# Substitutions in a minibinder against SsrA-binding protein

The target is SsrA-binding protein from Maricaulis maris.

Target sequence: MSKPKSETAPVAVNRRARFDYEIEETFEAGLMLMGSEVKSLREGRANIAESYVSAEREGLWLINADIPPYGPANRFNHEPKRHRKLLLKAKEIARLTGASTQQGRTIVALRLYFNGRGLAKLQIGLATGKKTVDKRQTIKDREWNKQKSRLMKNYG

Starting design, a 63-residue minibinder: DEIYADPDYQFRSFVRAVEKLGLDPEDARRQMEEYISYAADDLSEEQREYLRRKFEEYFRERQ

Predicted complex (target, then binder):
Amino acid sequence: MSKPKSETAPVAVNRRARFDYEIEETFEAGLMLMGSEVKSLREGRANIAESYVSAEREGLWLINADIPPYGPANRFNHEPKRHRKLLLKAKEIARLTGASTQQGRTIVALRLYFNGRGLAKLQIGLATGKKTVDKRQTIKDREWNKQKSRLMKNYG
Amino acid sequence: DEIYADPDYQFRSFVRAVEKLGLDPEDARRQMEEYISYAADDLSEEQREYLRRKFEEYFRERQ
């Protein structure tokens, strides 16, 4: 497998993703991050192993990725597992949103890294489960539905 | 699909995300050019300039 085009070593890698899923196609996304999150990523601290990507009407969101607090940021810190909006080109959003409604397909987070311009990027993949439905996927769906319900209540 | 080529949609989407995520103006401003770079594939030069003006107005109002 050829290495993704990365300018530096990845901050986080979802090692189980390629084991649990057949990856059909990959995309590079930007992320909307707080300054404290960027600083934690610069320290090499993130966990995307339990994360997933949700396709919504307004775009794609990274859910359940853990970026630990940056100690010096104090009260300006972020919630470690807050939702994060992904930045993608319109054609990519359309493709991923359309594909994600297909049976057995999902969008997984593969690698989190900084590119040559110093911008945080997330490699995501359009994926199909390899054999047996993972019970952890059911739990993640439950947690997302719970949080999505709260978001809809707040904004209608 | 055509909504992504609408600069007003792009502006509202960015602002909605900034407010929903609780990003302060410094964080949001730092990421504005990256956001525009993803939107630009579907926007003309005139539309990109319009979008920049909308962002500048937004940030000015938030100080």
């Amino acid at each position: 497998m050829s290495k993704p085009k990365s300018e530096t070593a990845p901050v986080a890698v979802n090692r189980r993703a390629r084991f649990d899923y057949e990856i059909e196609e990959t995309f590079e996304a930007g992320l909307m991050l707080m300054g404290s999150e960027v600083k934690s990523l610069r320290e090499g601290r993130a966990n995307i192993a339990e994360s997933y990507v949700s396709a919504e009407r307004e775009g794609l969101w990274l859910i359940n990725a853990d970026i630990p607090p940056y100690g010096p940021a104090n009260r300006f810190n972020h919630e470690p597992k807050r939702h994060r909006k992904l930045l993608l080109k319109a054609k990519e959003i359309a493709r991923l949103t359309g594909a994600s409604t297909q049976q057995g397909r999902t969008i997984v987070a593969l690698r989190l890294y900084f590119n040559g311009r110093g911008l945080a990027k997330l490699q995501i993949g359009l994926a199909t489960g390899k054999k047996t439905v993972d019970k952890r996927q059911t739990i993640k769906d439950r947690e997302w539905n719970k949080q999505k319900s709260r978001l809809m209540k707040n904004y209608g | 699909d055509e909504i992504y080529a609408d600069p007003d949609y792009q502006f509202r989407s960015f602002v909605r995300a900034v407010e929903k995520l609780g990003l302060d103006p410094e964080d949001a401003r730092r990421q504005m050019e990256e956001y525009i770079s993803y939107a630009a594939d579907d926007l003309s030069e005139e539309q990109r300039e319009y979008l920049r003006r909308k962002f500048e107005e937004y940030f000015r109002e938030r100080q």

All structures and outcomes here come from structure prediction, and none has been measured.

The binder starts with two helices against the target. On helix 1, Phe14, Ala17, Lys20 and Leu21 cover a patch around target Met32 and Trp61, while Arg16 pairs with target Glu58. On helix 2, Asp27 and Gln31 hydrogen-bond to the target backbone, and Glu34, Tyr35 and Tyr38 gather around target Leu87. Each design is compared with the parent sequence, the best one so far, and all substitutions are in the binder.

## 1. Tyr9→Lys/Glu34→Tyr

Tyr9→Lys/Glu34→Tyr is predicted to destabilize the complex greatly. In the parent, Tyr9 only grazes the target, while Glu34 rests on target Leu87 and forms a salt bridge with target Lys121. Losing that charge pair may matter, but the new design cannot be placed reliably, so its contacts offer no explanation.

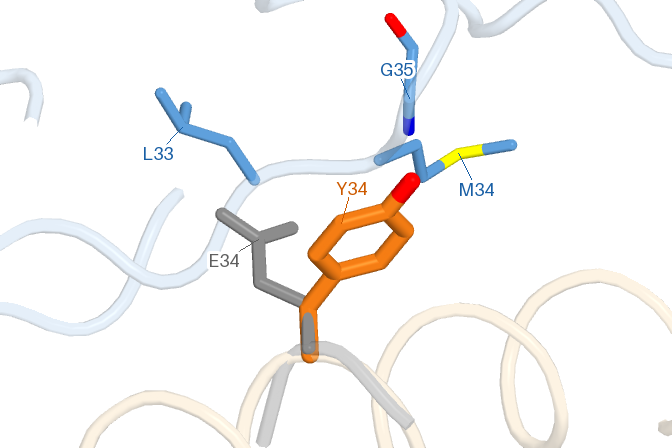
Glu34→Tyr near target Leu33, Met34 and Gly35, with the old binder laid onto the new pose; the old side chain is gray, the new one orange and target residues blue. The close-ups each come from a single predicted structure, whose polar contacts are dashed; the description keeps to bonds found in a majority of the models.

## 2. Gln31→Asn

With Gln31→Asn, the modelled interface improves greatly, and this becomes the parent sequence. The shorter amide on helix 2 keeps the hydrogen bond to the backbone of target Leu33 and the contact with target Met32, but no longer packs against Leu33. It may hold the same bond with less flexibility, though the contacts alone do not explain so large a gain.

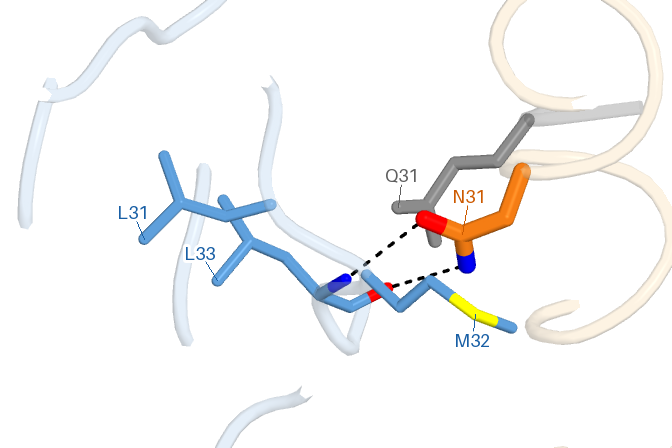
Gln31→Asn beside target Leu31, Met32 and Leu33.

## 3. Leu21→His/Asp42→Leu

Leu21→His/Asp42→Leu is expected to give a much weaker binder. Leu21 lies against target Met32 and Trp61 in the parent; histidine leaves both for target Met34 and a hydrogen bond to target Arg82. In the loop, Leu42 settles against target Ala90. Uncovering the hydrophobic patch is a plausible cost, although the two substitutions are not separated.

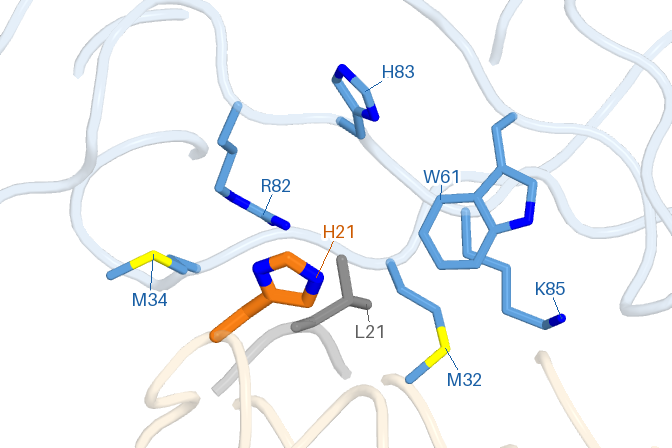
Leu21→His among target Met32, Met34, Trp61 and Arg82.

## 4. Arg16→Ala/Lys20→Arg

The Arg16→Ala/Lys20→Arg design is predicted to bind more tightly, and both substitutions are carried forward. Previously, both helix 1 residues pair with target Glu58. Now Ala16 makes no lasting contact, while Arg20 pairs with target Glu56 and lies against target Trp61. One cation combining a salt bridge with aromatic packing may serve better than two sharing a carboxylate.

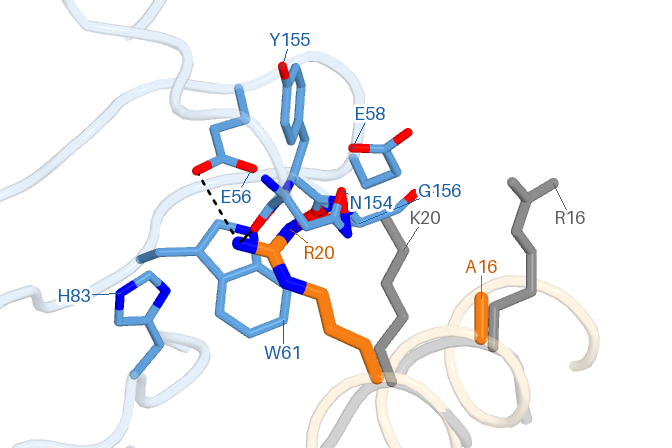
Lys20→Arg and Arg16→Ala with target Glu56, Glu58, Trp61 and His83.

## 5. Leu21→Asp/Arg30→Tyr

The modelled interface deteriorates sharply with Leu21→Asp/Arg30→Tyr. Asp21 gains a salt bridge to target Arg82 but gives up target Met32 and Trp61. On helix 2, Tyr30 loses the arginine's contact with target Gly35 and only brushes target Leu119. As with histidine, a polar bond at position 21 seems a poor exchange for nonpolar packing.

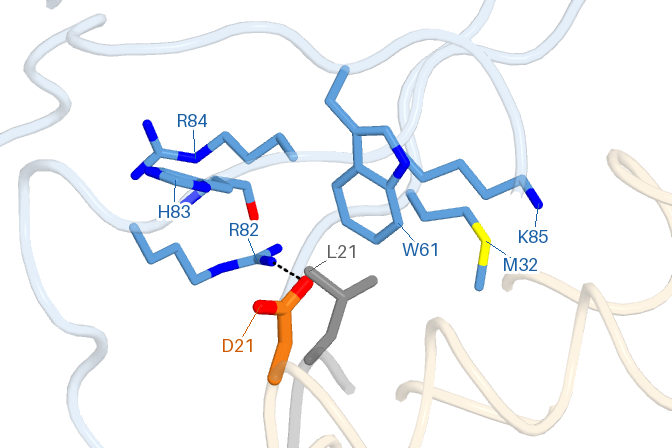
Leu21→Asp near target Met32, Trp61 and Arg82.

## 6. Arg20→Glu/Asp27→Glu

Arg20→Glu/Asp27→Glu is predicted to destabilize the complex severely, and no reliable pose emerges. The charge reversal would place an acid beside target Glu56, the former partner of Arg20. Lengthening Asp27 could also disturb its contact with target Met34 and its hydrogen bond to the backbone of target Gly35. Either could contribute.

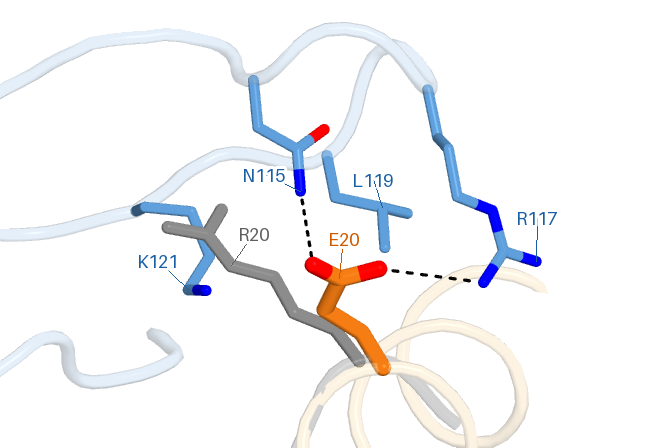
Arg20→Glu with target Asn115, Arg117, Leu119 and Lys121, the old binder laid onto the new pose.

## 7. Tyr9→Trp/Leu21→Met

Tyr9→Trp/Leu21→Met is predicted to stabilize the complex, and both join the parent sequence. Where Tyr9 has no persistent contact, Trp9 lies against target Glu58, Gly59 and Ile93 and hydrogen-bonds to the backbone of target Arg57. Met21 retains target Met32 and Trp61 and extends to target Arg82, Arg84 and Lys85, its backbone bonding to Arg82. The larger ring and the flexible nonpolar chain both appear to cover more surface, so neither gets sole credit.

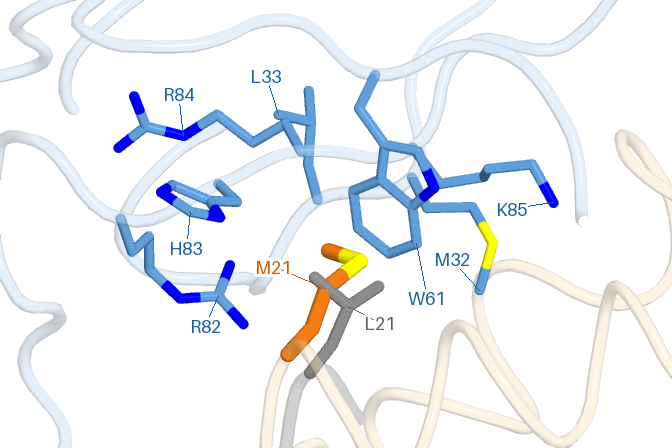
Leu21→Met among target Met32, Trp61, Arg82, Arg84 and Lys85.

## 8. Asp27→Val/Tyr38→Ser

With Asp27→Val/Tyr38→Ser, the design is predicted to bind far more weakly. Valine cannot reproduce the aspartate's hydrogen bond to target Gly35. Ser38 touches target Leu88 and Lys89, with a backbone-to-backbone bond to the latter, but loses the tyrosine's packing on target Leu87 and its hydrogen bonds to target Gly30 and Lys121. Helix 2 seems to lose an anchor near each end.

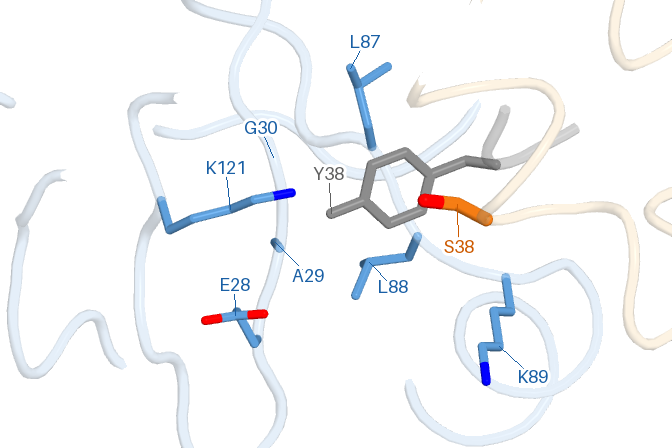
Tyr38→Ser with target Gly30, Leu87, Leu88, Lys89 and Lys121.

## 9. Ser13→Ala/Asp42→Gly

The modelled interface improves slightly with Ser13→Ala/Asp42→Gly, and both are kept. Ala13 gives up the serine's hydrogen bonds to target Glu58 and Lys85, and Gly42 loses a marginal contact with target Lys91. These losses do not explain the gain; alanine's preference for helices or glycine's freedom in a loop might.

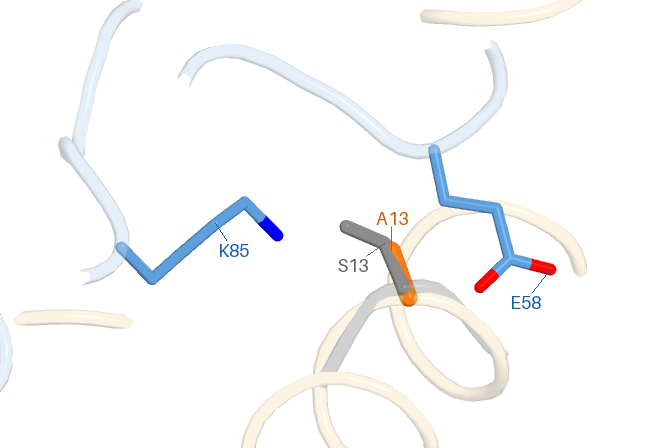
Ser13→Ala beside target Glu58 and Lys85.

## 10. Arg52→Glu

Arg52→Glu leaves predicted binding about the same and is not adopted. Neither side chain at this helix 3 position holds a contact with the target, which probably explains why reversing the charge is tolerated.

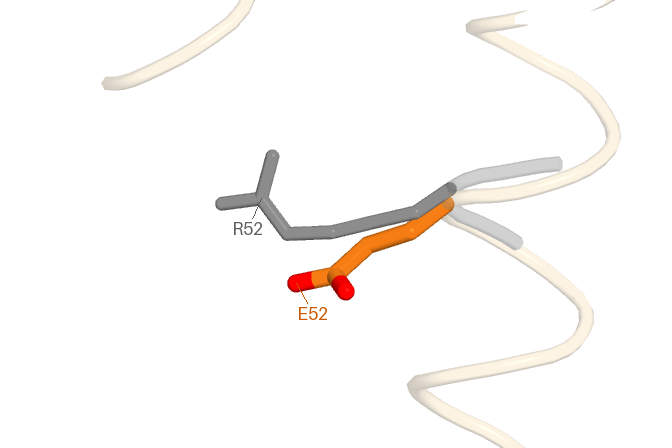
Arg52→Glu, with no target residue close enough to draw.

## 11. Asp1→Gln/Asp24→Ser

Asp1→Gln/Asp24→Ser is expected to make the binder neither stronger nor weaker, so the parent stays. Asp1 only skims target Ala94, and Gln1, Asp24 and Ser24 have no regular partner on the target. Both loop positions appear peripheral.

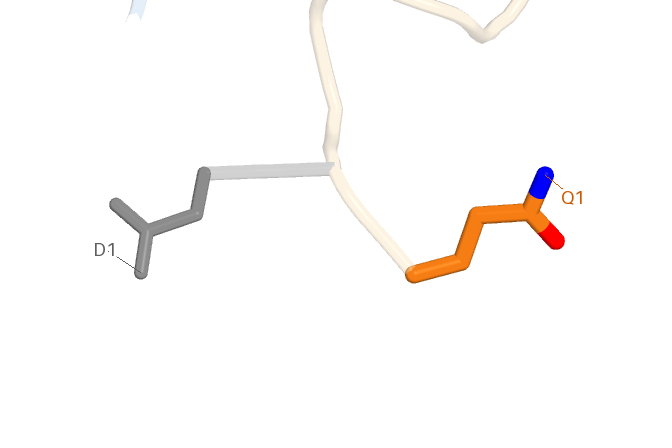
Asp1→Gln, the old binder laid onto the new pose, with no target residue near enough to show.

## 12. Arg20→Glu

On its own, Arg20→Glu is predicted to destabilize the complex greatly. The arginine's salt bridge to target Glu56, packing on target Trp61 and hydrogen bond to target His83 all disappear. The binder adopts a different pose, with Glu20 near target Arg117 and paired with target Lys121. Repulsion from target Glu56 and Glu58 is a likely cause, and this substitution may have been enough to account for design 6.

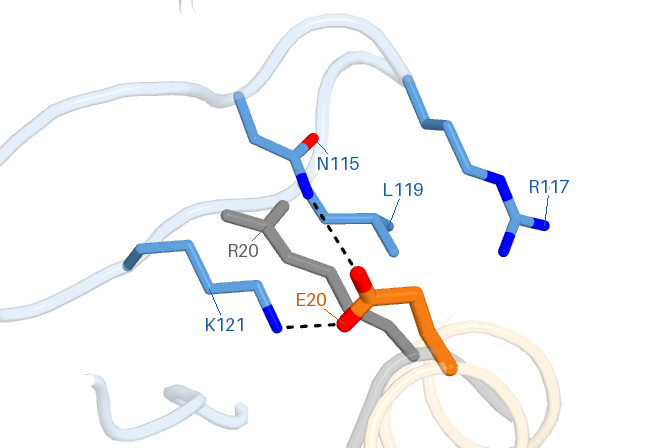
Arg20→Glu near target Asn115, Arg117, Leu119 and Lys121, with the old binder superimposed on the new pose.

## 13. Tyr35→Phe

The modelled interface is essentially unchanged by Tyr35→Phe, and the parent keeps tyrosine. Either ring rests on target Leu87, suggesting that the hydroxyl adds little at this helix 2 position.

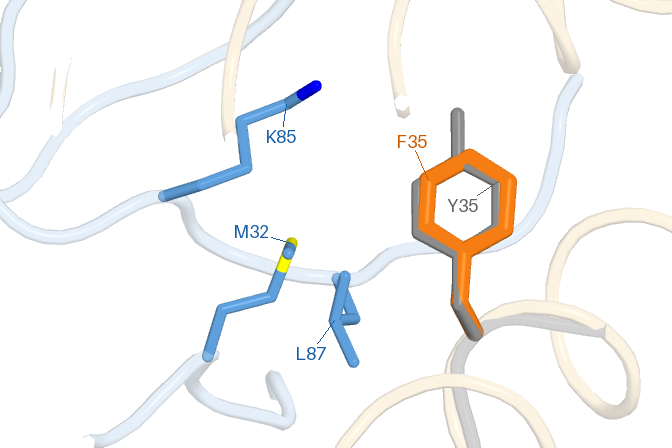
Tyr35→Phe beside target Met32, Lys85 and Leu87.

## 14. Ala13→Gly/Arg20→Leu

A weaker binder is expected from Ala13→Gly/Arg20→Leu. Leu20 keeps target Trp61 and picks up target Trp144, Gln147 and Leu151, but cannot make the arginine's polar bonds to target Glu56 and His83. Position 13 has little contact either way, though glycine may loosen helix 1. The added packing apparently does not cover these costs.

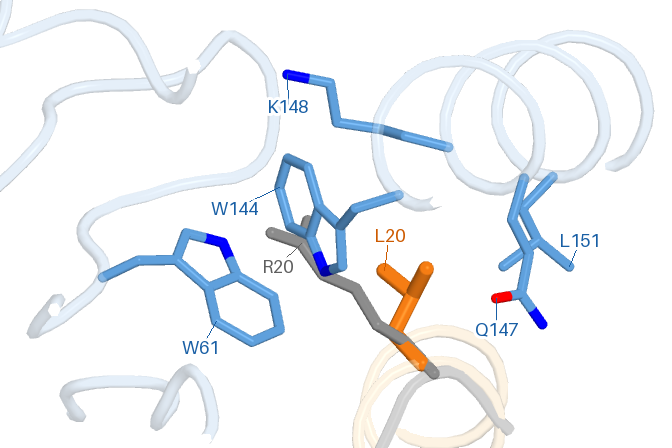
Arg20→Leu with target Trp61, Trp144, Gln147 and Leu151.

## 15. Glu34→Tyr/Tyr38→Leu

Under Glu34→Tyr/Tyr38→Leu, the modelled interface deteriorates severely. Tyr34 lies against target Gly30 and Leu87, but replaces the salt bridge to target Lys121 with a hydrogen bond. Leu38 retains only target Leu87, losing the bonds to target Gly30 and Lys121. A tyrosine one turn earlier seems unable to stand in for the original acid and tyrosine together.

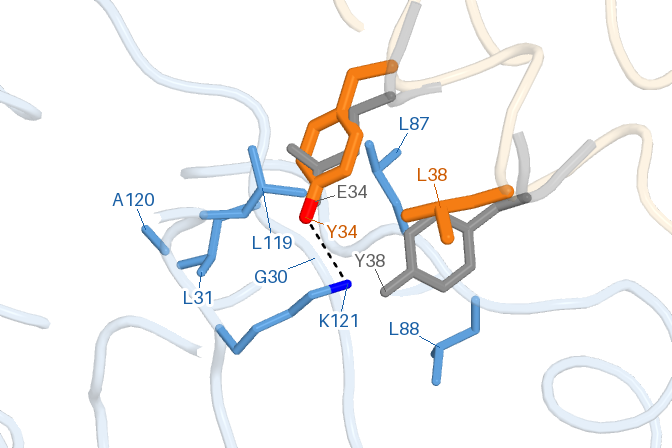
Tyr38→Leu and Glu34→Tyr with target Gly30, Leu87, Leu88 and Lys121.

## 16. Ala13→Ser/Tyr35→Phe

The Ala13→Ser/Tyr35→Phe design is predicted to bind about as tightly as the parent, which is retained. Ser13 makes a hydrogen bond through its backbone to target Lys85, and Phe35 stays on target Leu87. Since phenylalanine alone is also neutral, serine and alanine look nearly interchangeable at position 13.

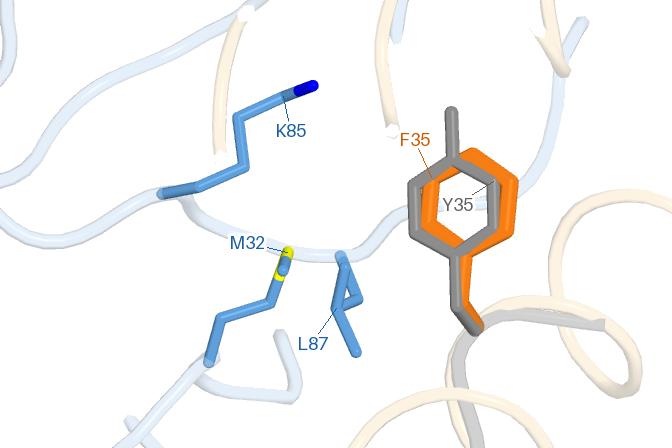
Tyr35→Phe with target Met32, Lys85 and Leu87.

## 17. Arg20→Lys

Arg20→Lys has little effect on the predicted stability of the complex, and arginine stays. Lysine still lies against target Trp61, but pairs with target Glu58 instead of Glu56 and lacks the bond to target His83. Either long cation appears to suit the site, which cautions against crediting arginine alone for design 4.

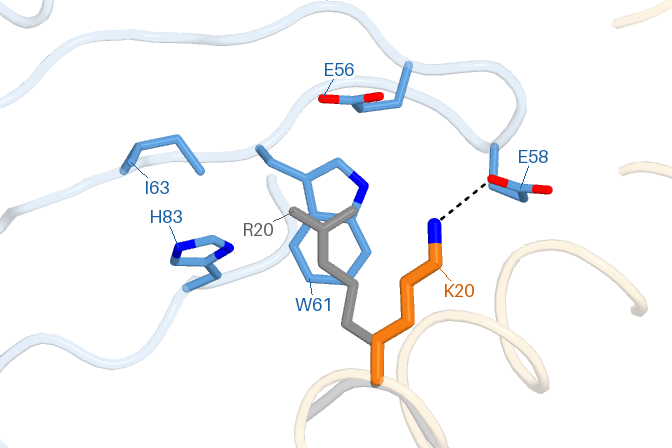
Arg20→Lys among target Glu56, Glu58, Trp61 and His83.

## 18. Ala13→Trp/Tyr35→Val

Much weaker binding is predicted for Ala13→Trp/Tyr35→Val. Trp13 presses on target Lys85 and Leu87, where alanine makes little contact, and Val35 keeps target Leu87 while adding target Met32. However, binder Ala17 loses target Met32, and binder Met21 loses its backbone bond to target Arg82. The bulky indole may shift helix 1, or the β-branched valine may suit helix 2 poorly.

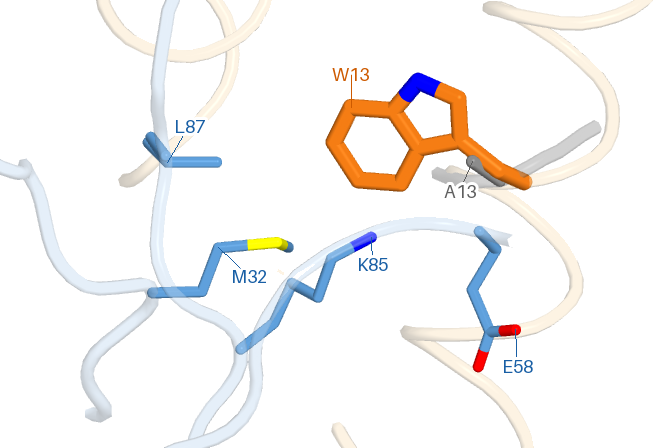
Ala13→Trp with target Met32, Glu58, Lys85 and Leu87.

## 19. Val18→Phe/Leu23→Tyr

Val18→Phe/Leu23→Tyr is predicted to destabilize the complex. Phe18 makes fuller contact with target Met32 than valine does, while Tyr23 loses the light contacts of the loop leucine. Nearby, binder Arg20 loses target Glu56 and His83, and binder Met21 leaves target Trp61. The added bulk may displace these more useful neighbours.

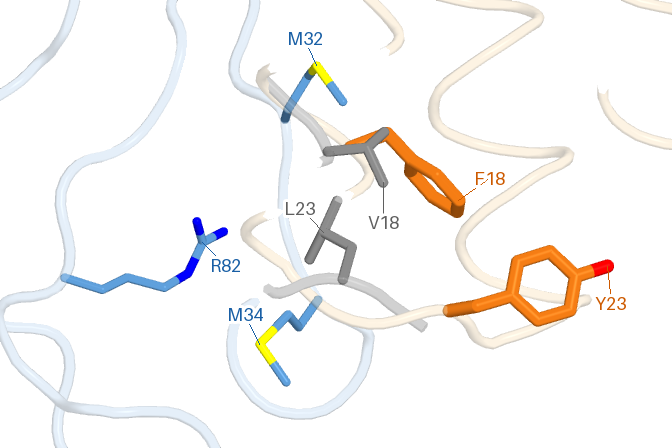
Val18→Phe and Leu23→Tyr near target Met32, Met34 and Arg82.

## The final design and what the target wants

The best sequence is design 9, which is expected to be a far stronger binder than the start. It carries Tyr9→Trp/Ser13→Ala/Arg16→Ala/Lys20→Arg/Leu21→Met/Gln31→Asn/Asp42→Gly, and its interface is modelled with confidence.

Final sequence: DEIYADPDWQFRAFVAAVERMGLDPEDARRNMEEYISYAADGLSEEQREYLRRKFEEYFRERQ

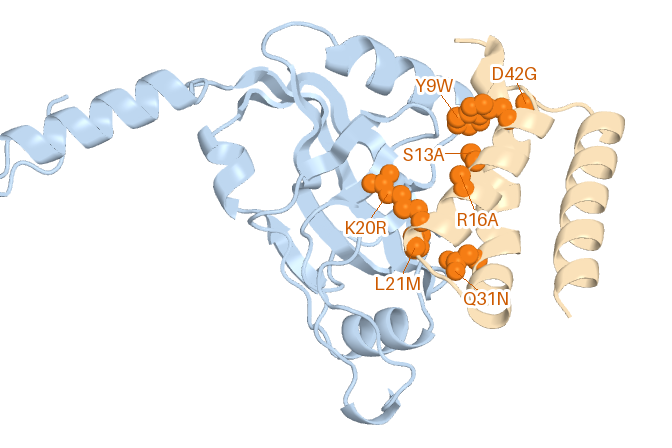
The final complex, with the target pale blue, the binder pale orange and the side chains that differ from the start as orange spheres.

On binder helix 1, the predictions favor nonpolar cover for the patch formed by target Met32 and Trp61, supplied by Phe14, Ala17 and Met21. Position 20 calls for arginine or lysine, able to lie on target Trp61 while reaching target Glu56 or Glu58. Alanine or serine suits position 13, and binder Trp9 and Tyr4 extend the interface to target Ile93.

On helix 2, they favor short polar side chains that bond to the target backbone: Asp27 to target Gly35, and Asn31, the clearest single gain, to target Leu33. Binder Glu34 and Tyr38 together engage target Leu87 and Lys121, and either tyrosine or phenylalanine serves at position 35.

The predictions argue most directly against an acid at binder position 20. From paired substitutions, and so less certainly, they also disfavor leucine at 20, polar residues at 21, replacing Asp27, Glu34 or Tyr38, and large rings at 13, 18 or 23. New contacts tend not to help in these models when they come at the expense of the central ones.